The binder covers the face and edge of a β-sheet in a DUF4286 family protein from Mesonia. One of the target's C-terminal strands offers its backbone for pairing, and the sheet beside it presents a mixture of hydrophobic and small polar side chains, bordered by an acidic loop.

Target sequence: MFIFNITVNIQEDIQEAWVDWVKHTYMPRMLSLDTFSKAVMTRVLVEEEMGGYTYSIQYTVPNKTKLESFRAKNKNPLGETPMLFKDKFVYFTTELHIIDEQ

Starting binder sequence: MKVEPTFVGKFKGEPNEKFYNWMKRAMIEQFGFKDDDPEDKEKMKKGFEEAWDEYVKEQEEKKKQ

Predicted starting complex, target first:
Amino acid sequence: MFIFNITVNIQEDIQEAWVDWVKHTYMPRMLSLDTFSKAVMTRVLVEEEMGGYTYSIQYTVPNKTKLESFRAKNKNPLGETPMLFKDKFVYFTTELHIIDEQ
Amino acid sequence: MKVEPTFVGKFKGEPNEKFYNWMKRAMIEQFGFKDDDPEDKEKMKKGFEEAWDEYVKEQEEKKKQ
Repeated sequence: MFIFNITVNIQEDIQEAWVDWVKHTYMPRMLSLDTFSKAVMTRVLVEEEMGGYTYSIQYTVPNKTKLESFRAKNKNPLGETPMLFKDKFVYFTTELHIIDEQ
Repeated sequence: MKVEPTFVGKFKGEPNEKFYNWMKRAMIEQFGFKDDDPEDKEKMKKGFEEAWDEYVKEQEEKKKQ
């Protein structure tokens, strides 16, 4: 089992709108793709000079083939975002192998 | 849950020292990534370099428009 993770730092002034968009638009859209079986959004507790807030959105993927297929087909992992968020966030993605889950 | 990072992929933002330090701290916090482990350092470095190359290509394309 694998995880496709997006870690994003957002500016403070869009926090409420961002969380709402992730909960009600982005995560449901991603889960509809048949690639992902689960989605979890968390706040990442990091101390840094960038300001704003850091969130992680983790999608569970059953196998490496589906993960690689998704990556090849989806060059923009967030898709089209609302214009309200333009130039107000940065992100990176990580792919992870689940070693243990209890 | 225990995980092993296998790939650092796409990113958006100016990849300066603040961005890199933020990314590193986030991976440590989220995944137990160890900054002093040579294998973990190489995974982050490789992923960051690949994402950096993609960022540079994207910026050069924007300048041509």

In the 65-residue starting minibinder, two strands run along the target from Tyr91 to Asp100, while the first helix lies across the sheet. All structures and binding effects here are computational estimates that experiments would have to confirm. Each variant makes one replacement in the running best, initially the starting design, and is compared with it.

N21K replaces an asparagine in the binder's first helix that has no consistent contact with the target. Predicted binding is essentially unchanged. The lysine finds no partner either, so its charge probably sits too far from the interface to matter.

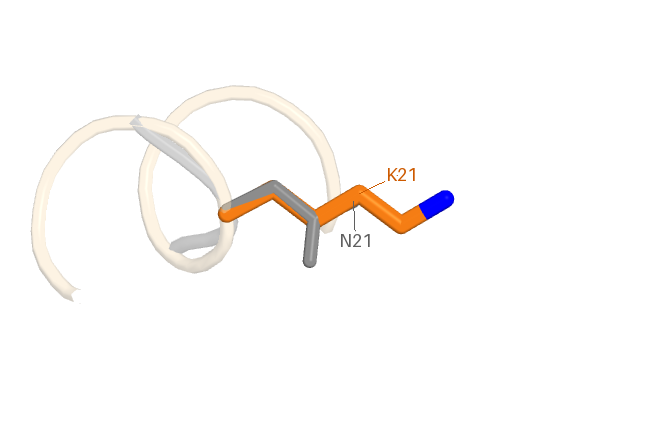
N21K, with the old side chain in gray and the new one in orange; target residues, blue in these close-ups, are too distant to appear here. Each close-up shows one of several predicted models, with close polar atoms joined by dashes; the description keeps to bonds found in a majority of the models.

F31V shrinks a helix residue whose ring rests against the target's Asn5, Thr94 and Leu96. This variant is predicted to bind about as tightly as the running best. Valine keeps only the Leu96 contact, while binder Met27 now reaches Thr94, which may make up for part of the missing ring.

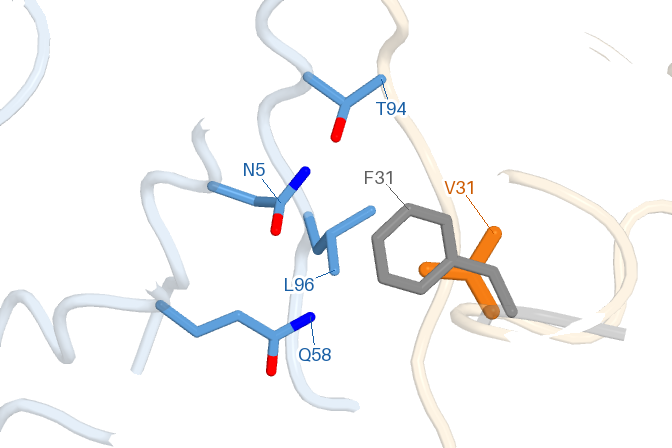
F31V beside target Asn5, Gln58, Thr94 and Leu96.

M23L changes a helix methionine that lies against target Phe92. The predicted affinity holds steady. Leucine touches the same ring, suggesting that either of these similarly sized hydrophobic side chains can cover it.

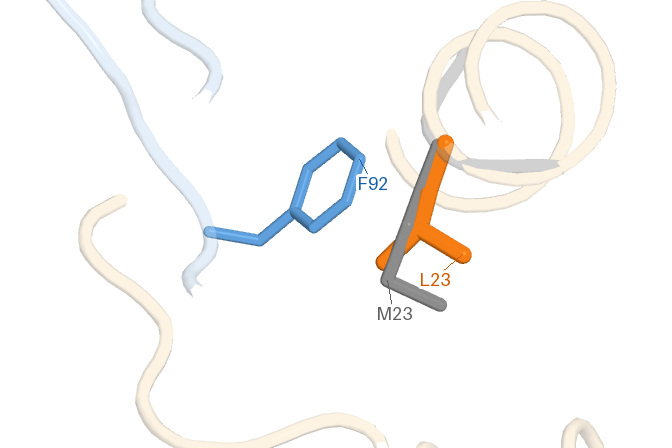
M23L next to target Phe92.

V8A trims the loop between the binder's strands, where valine only grazes target Phe92, Thr93 and Thr94. Modelled binding stays about the same. Alanine brushes the target's Arg71 and Glu95, and the backbone hydrogen bonds from binder Phe7 to target Glu95 and from binder Gly9 to target Thr93 disappear. Neither those bonds nor the valine side chain seems essential.

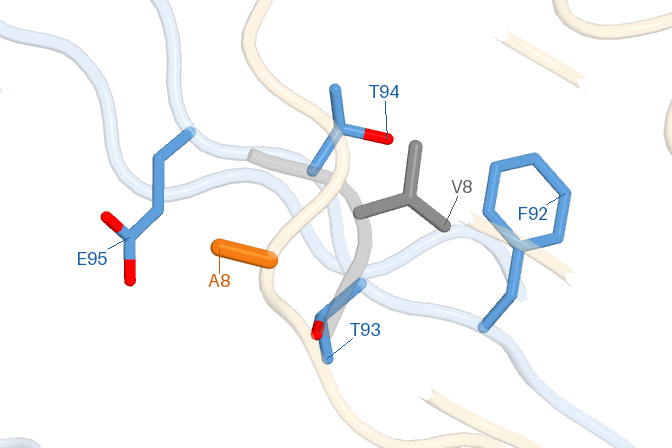
V8A with target Phe92, Thr93, Thr94 and Glu95.

E29D shortens an acidic helix residue that leans on target Val44 and Val46. The variant is expected to bind much as before. Aspartate only skims the target's Val44 and Leu45, so the glutamate's contact at this margin probably contributes little.

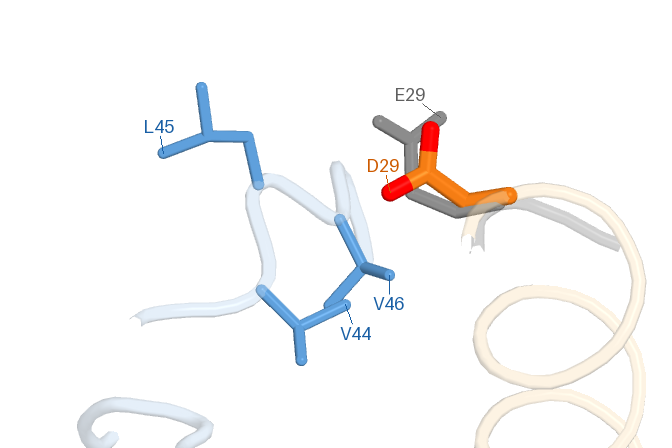
E29D near target Val44, Leu45 and Val46.

K12I alters the binder's second strand, where lysine lies against target Tyr91 and hydrogen-bonds to it through the backbone. There is no appreciable change in predicted binding. Isoleucine keeps the side-chain contact but loses the bond. Further along, binder Val8 gains a hydrogen bond to target Thr93 while binder Thr6 and Phe7 give up bonds to target Glu95, suggesting that the strand pairing has some play.

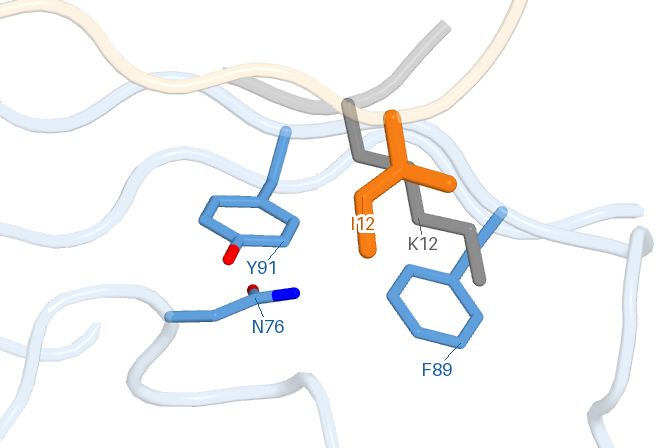
K12I with target Asn76, Phe89 and Tyr91.

M27I puts a β-branched side chain in place of another helix methionine touching target Phe92. This variant is predicted to bind much more tightly, and it becomes the running best. Isoleucine touches the same ring, and the only added contact is between binder Lys10 and target Pro77. The contacts do not explain so large a gain, though a shorter, less flexible side chain may seat the helix more firmly on the sheet.

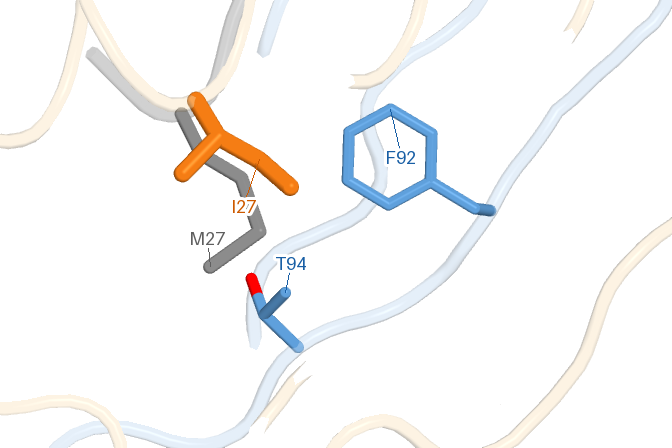
M27I beside target Phe92 and Thr94.

A26M, made with Ile27 now in place, enlarges the neighboring alanine, which also contacts target Phe92. The result is predicted to bind more weakly. Methionine reaches the target's Thr7, Val44, Val46 and Thr54 as well as Phe92, but binder Glu29 leaves target Val44 and binder Gln30 loses its hydrogen bond to target Asn5. The added bulk probably disturbs the way the helix sits.

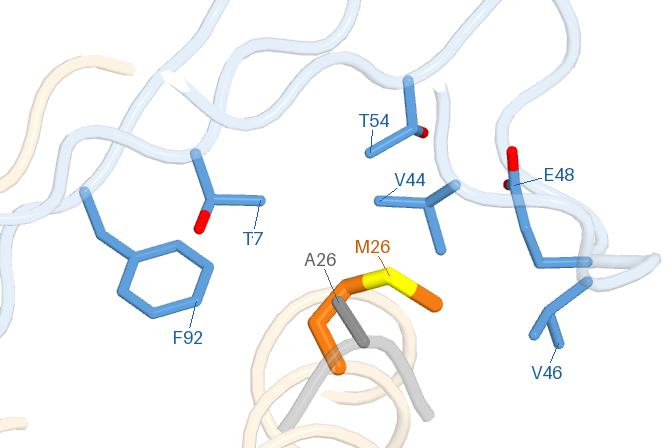
A26M among target Thr7, Val44, Val46, Thr54 and Phe92.

P5I replaces a proline in the binder's first strand that, in the running best, only brushes target Glu95 and Leu96. Predicted binding is comparable. Isoleucine stays just as marginal to those residues, so its hydrophobic surface apparently finds little to bury.

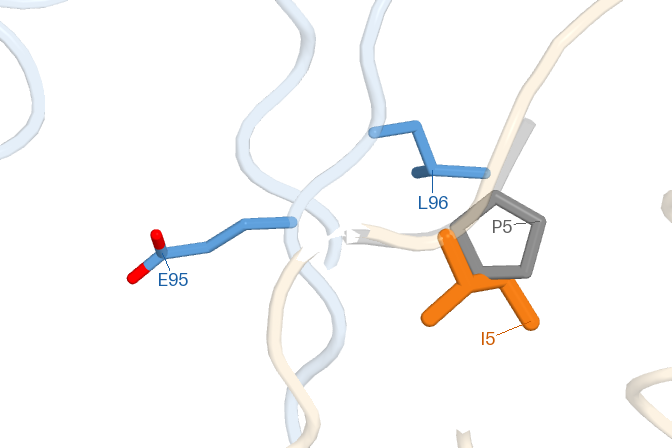
P5I near target Glu95 and Leu96.

T6R changes the next strand residue, a threonine that touches target His97 and hydrogen-bonds to the backbone of target Glu95 through both its own backbone and its hydroxyl. The computed affinity hardly moves. Arginine keeps the backbone pairing and lies along the target's Phe2, Glu95 and His97. That wider contact may be offset by the lost hydroxyl bond and by the nearby positive charge of target Lys64.

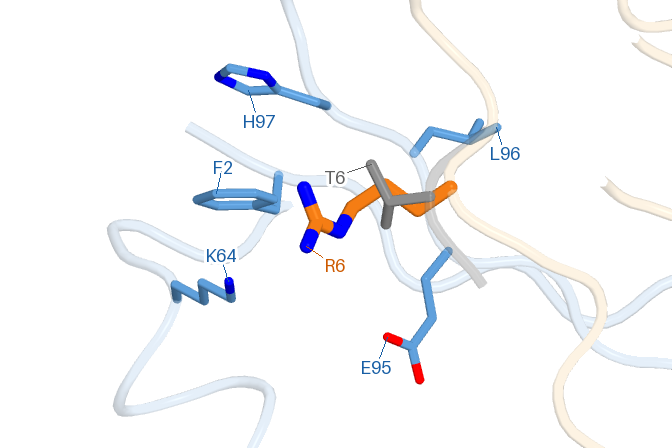
T6R with target Phe2, Lys64, Glu95, Leu96 and His97.

W22F reduces a helix tryptophan that nestles among the target's Thr7, Val8, Asn9, Met50, Thr54, Val90 and Phe92 and hydrogen-bonds to Thr54. The prediction is for weaker binding. Phenylalanine keeps most of these neighbors and touches target Glu48, but it loses Val8 and cannot make the hydrogen bond. The site likely suits the indole's combination of a broad surface and a polar NH.

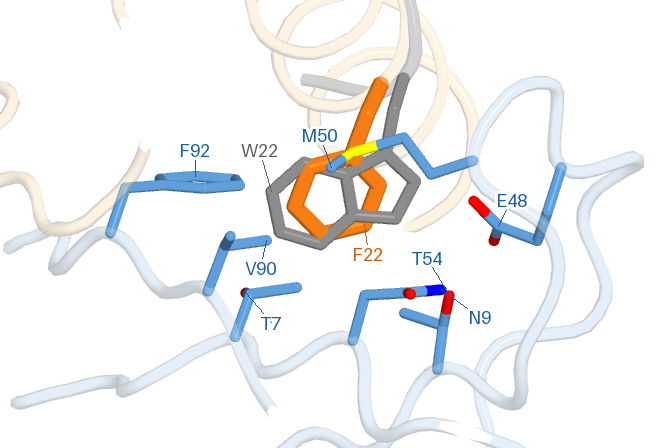
W22F among target Thr7, Asn9, Met50, Thr54, Val90 and Phe92.

A26W places a large aromatic group where the binder's alanine meets target Phe92. It is predicted to bind more weakly than the running best. Tryptophan adds contacts with the target's Thr7 and Val44, while binder Gln30 loses its hydrogen bonds to target Asn5 and Thr7, and binder Glu29 again leaves target Val44. As with methionine, the likely problem is crowding between helix and sheet.

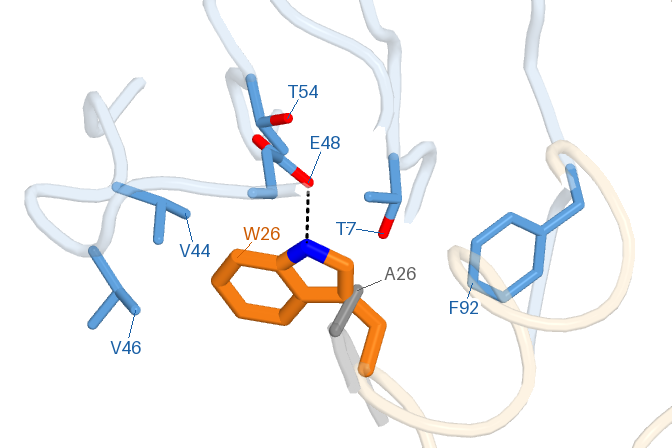
A26W among target Thr7, Val44, Val46, Thr54 and Phe92.

V8G removes the side chain of the binder's loop valine, which in the running best lightly touches target Thr93 and Thr94. The variant is predicted to bind far more tightly and takes over as the running best, carrying Ile27 with it. Glycine itself makes no lasting contact. Binder Thr6 gains contacts with target Phe2 and Leu96, and binder Lys10 trades its packing against target Lys75 for a hydrogen bond to the backbone of target Asn74.

The backbone bonds from binder Phe7 and Gly9 are lost, but alanine lost them too without any predicted benefit. Although alanine was tried before Ile27 was present, the difference suggests that glycine's backbone freedom lets the flanking strands settle better.

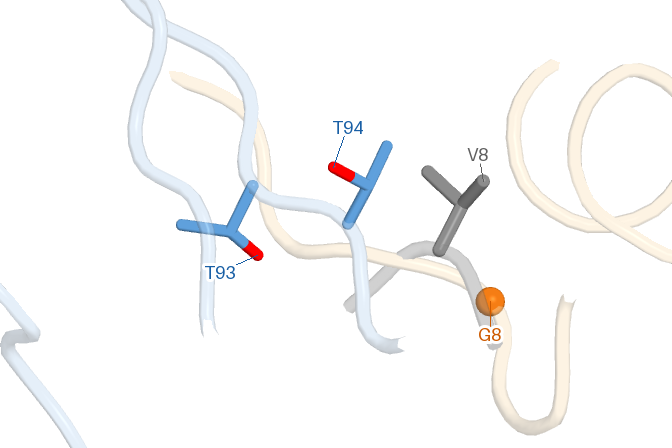
V8G near target Thr93 and Thr94.

K10A truncates a lysine in the binder's second strand whose side chain hydrogen-bonds to the backbone of target Asn74 and Lys75, while its own backbone bonds to target Thr93. Much weaker binding is predicted. Alanine retains the bonds to Thr93 and touches that residue, but cannot reach the target's loop. Binder Thr6 also loses target Phe2 and Leu96, and binder Phe48 loses target Thr94. A polar side chain here may help hold the surrounding interface in position.

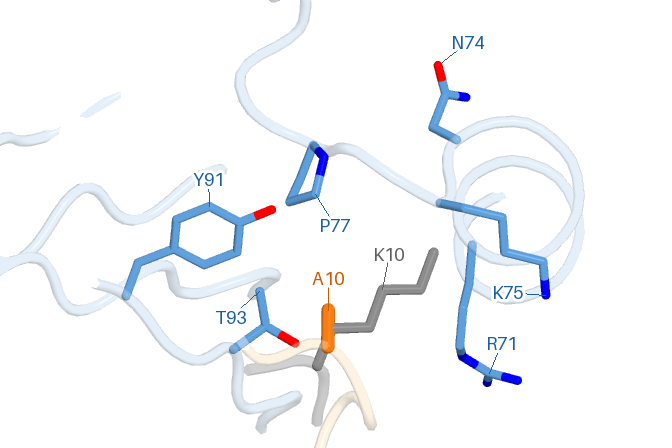
K10A with target Asn74, Lys75, Pro77, Tyr91 and Thr93.

W22Y substitutes a phenol for the binder's indole, which spans the target from Thr7 and Asn9 to Val90 and Phe92 and bonds to Thr54. This variant is predicted to bind far more weakly. Tyrosine still hydrogen-bonds to target Thr54, but it lies toward Val46 and Met50 and abandons Thr7, Val8, Asn9, Val90 and Phe92. Binder Lys10 also loses its bonds to the target's loop. Taken with phenylalanine, this suggests that neither broad ring contact nor the hydrogen bond suffices alone, and tryptophan supplies both.

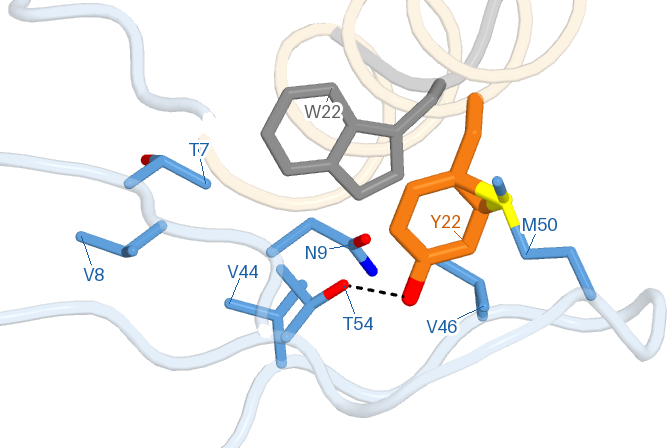
W22Y among target Thr7, Asn9, Val46, Met50 and Thr54.

K10T puts a short polar residue in place of the binder lysine that bonds to target Asn74, Lys75 and Thr93. Predicted binding remains level with the running best. Threonine gives up the loop bonds, as alanine did, but keeps the backbone pairing and adds a side-chain hydrogen bond to target Thr93. The position therefore seems to need a side-chain hydrogen bond more than a positive charge, and β-branching may also steady the strand.

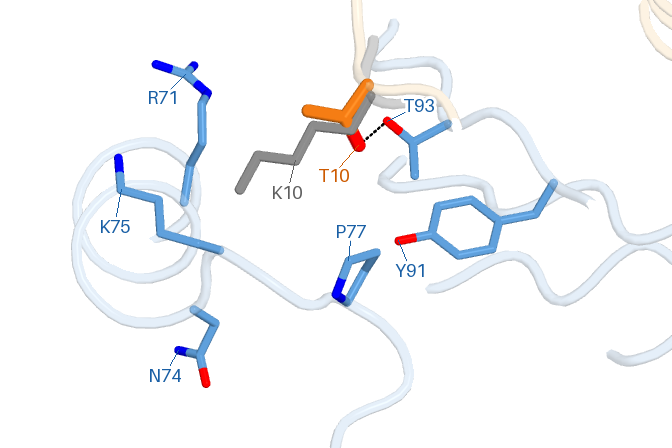
K10T with target Asn74, Lys75, Pro77, Tyr91 and Thr93.

Q30Y replaces a helix glutamine that hydrogen-bonds to the target's Asn5, Thr7 and Ser56 and touches Val44. The variant is expected to bind more weakly. Tyrosine contacts and hydrogen-bonds to target Ser56 and Gln58, leaving Asn5, Thr7 and Val44 behind. Its rigid ring probably cannot fit the space that glutamine occupies.

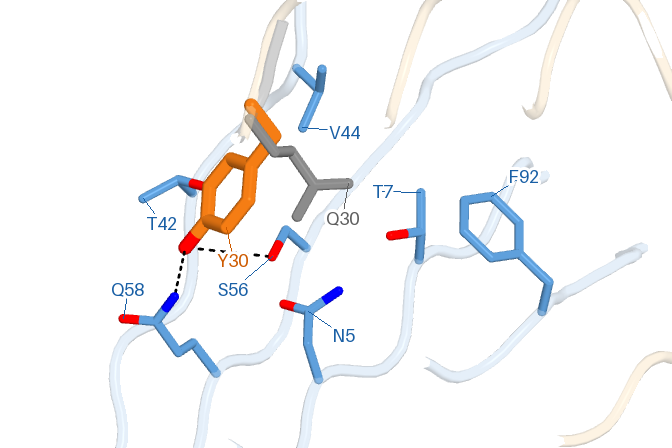
Q30Y with target Asn5, Thr7, Val44, Ser56 and Gln58.

Q30M exchanges the same glutamine, bonded to target Asn5, Thr7 and Ser56, for a nonpolar residue of similar length. It is predicted to bind about equally well. Methionine makes none of those hydrogen bonds but lies against the target's Thr7, Val44 and Phe92. Hydrophobic contact can apparently stand in for the polar network, so tyrosine's trouble was more likely its shape than the loss of those particular bonds.

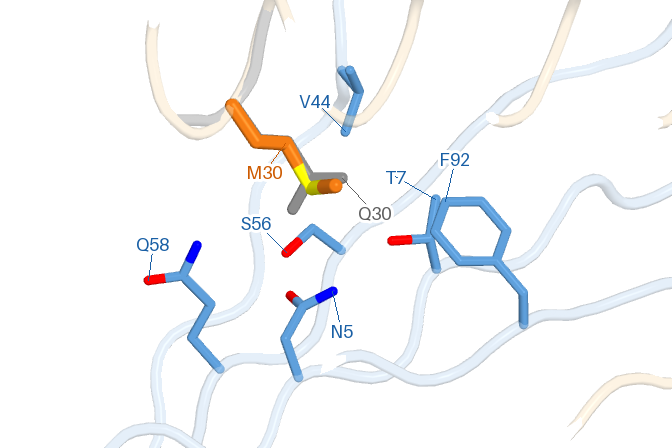
Q30M with target Asn5, Thr7, Val44, Ser56 and Phe92.

V3I adds a carbon to a valine in the binder's first strand that sits against target Leu96 and Ile98. Predicted binding becomes much weaker. Isoleucine keeps Leu96 but loses Ile98, and binder Thr6 also slips off target Leu96. A snug site in which extra bulk shifts the strand is plausible, though these modest contact changes do not fully account for the size of the effect.

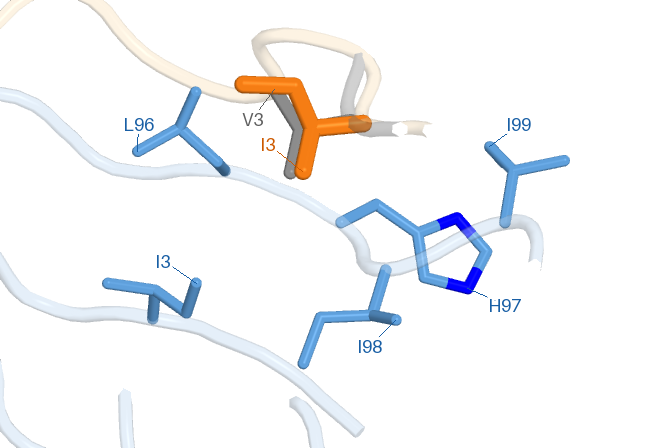
V3I with target Ile3, Leu96, His97, Ile98 and Ile99.

The best design overall is V8G/M27I, which has a confidently modelled interface and is predicted to bind much more tightly than the starting design.

Final binder sequence: MKVEPTFGGKFKGEPNEKFYNWMKRAIIEQFGFKDDDPEDKEKMKKGFEEAWDEYVKEQEEKKKQ

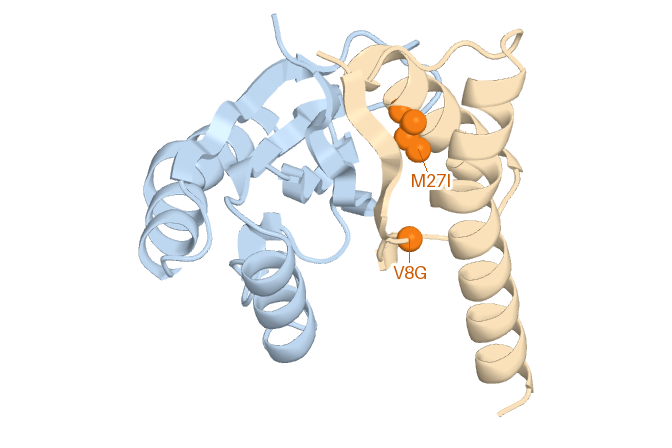
The whole final complex, with the target in pale blue, the binder in pale orange and the changed positions, V8G and M27I, as orange spheres.

Along this target's sheet edge, the predictions favor a binder whose Lys2, Glu4, Thr6, Lys10 and Lys12 pair through the backbone with the stretch from target Tyr91 to Asp100. Binder position 3 prefers valine to isoleucine against target Leu96 and Ile98. Glycine is favored in the loop at binder position 8, and position 10 does best with a hydrogen-bonding side chain, either lysine reaching target Asn74 and Lys75 or threonine engaging target Thr93.

On the sheet face, the predictions favor a close hydrophobic fit around target Phe92. That means tryptophan at binder position 22, also bonded to target Thr54, with methionine or leucine at 23, a small alanine at 26 and isoleucine at 27. Binder position 30 takes a flexible, medium-sized side chain, either glutamine or methionine. Binder positions 5, 6, 12, 21, 29 and 31 each tolerate the one replacement tried and offer some latitude.

The changes the predictions disfavor are a smaller ring at binder position 22, bulk at 26, tyrosine at 30, alanine at 10 and isoleucine at 3. Added contact is a poor guide on this surface: both larger side chains at position 26 touch more of the target, yet both are predicted to bind more weakly.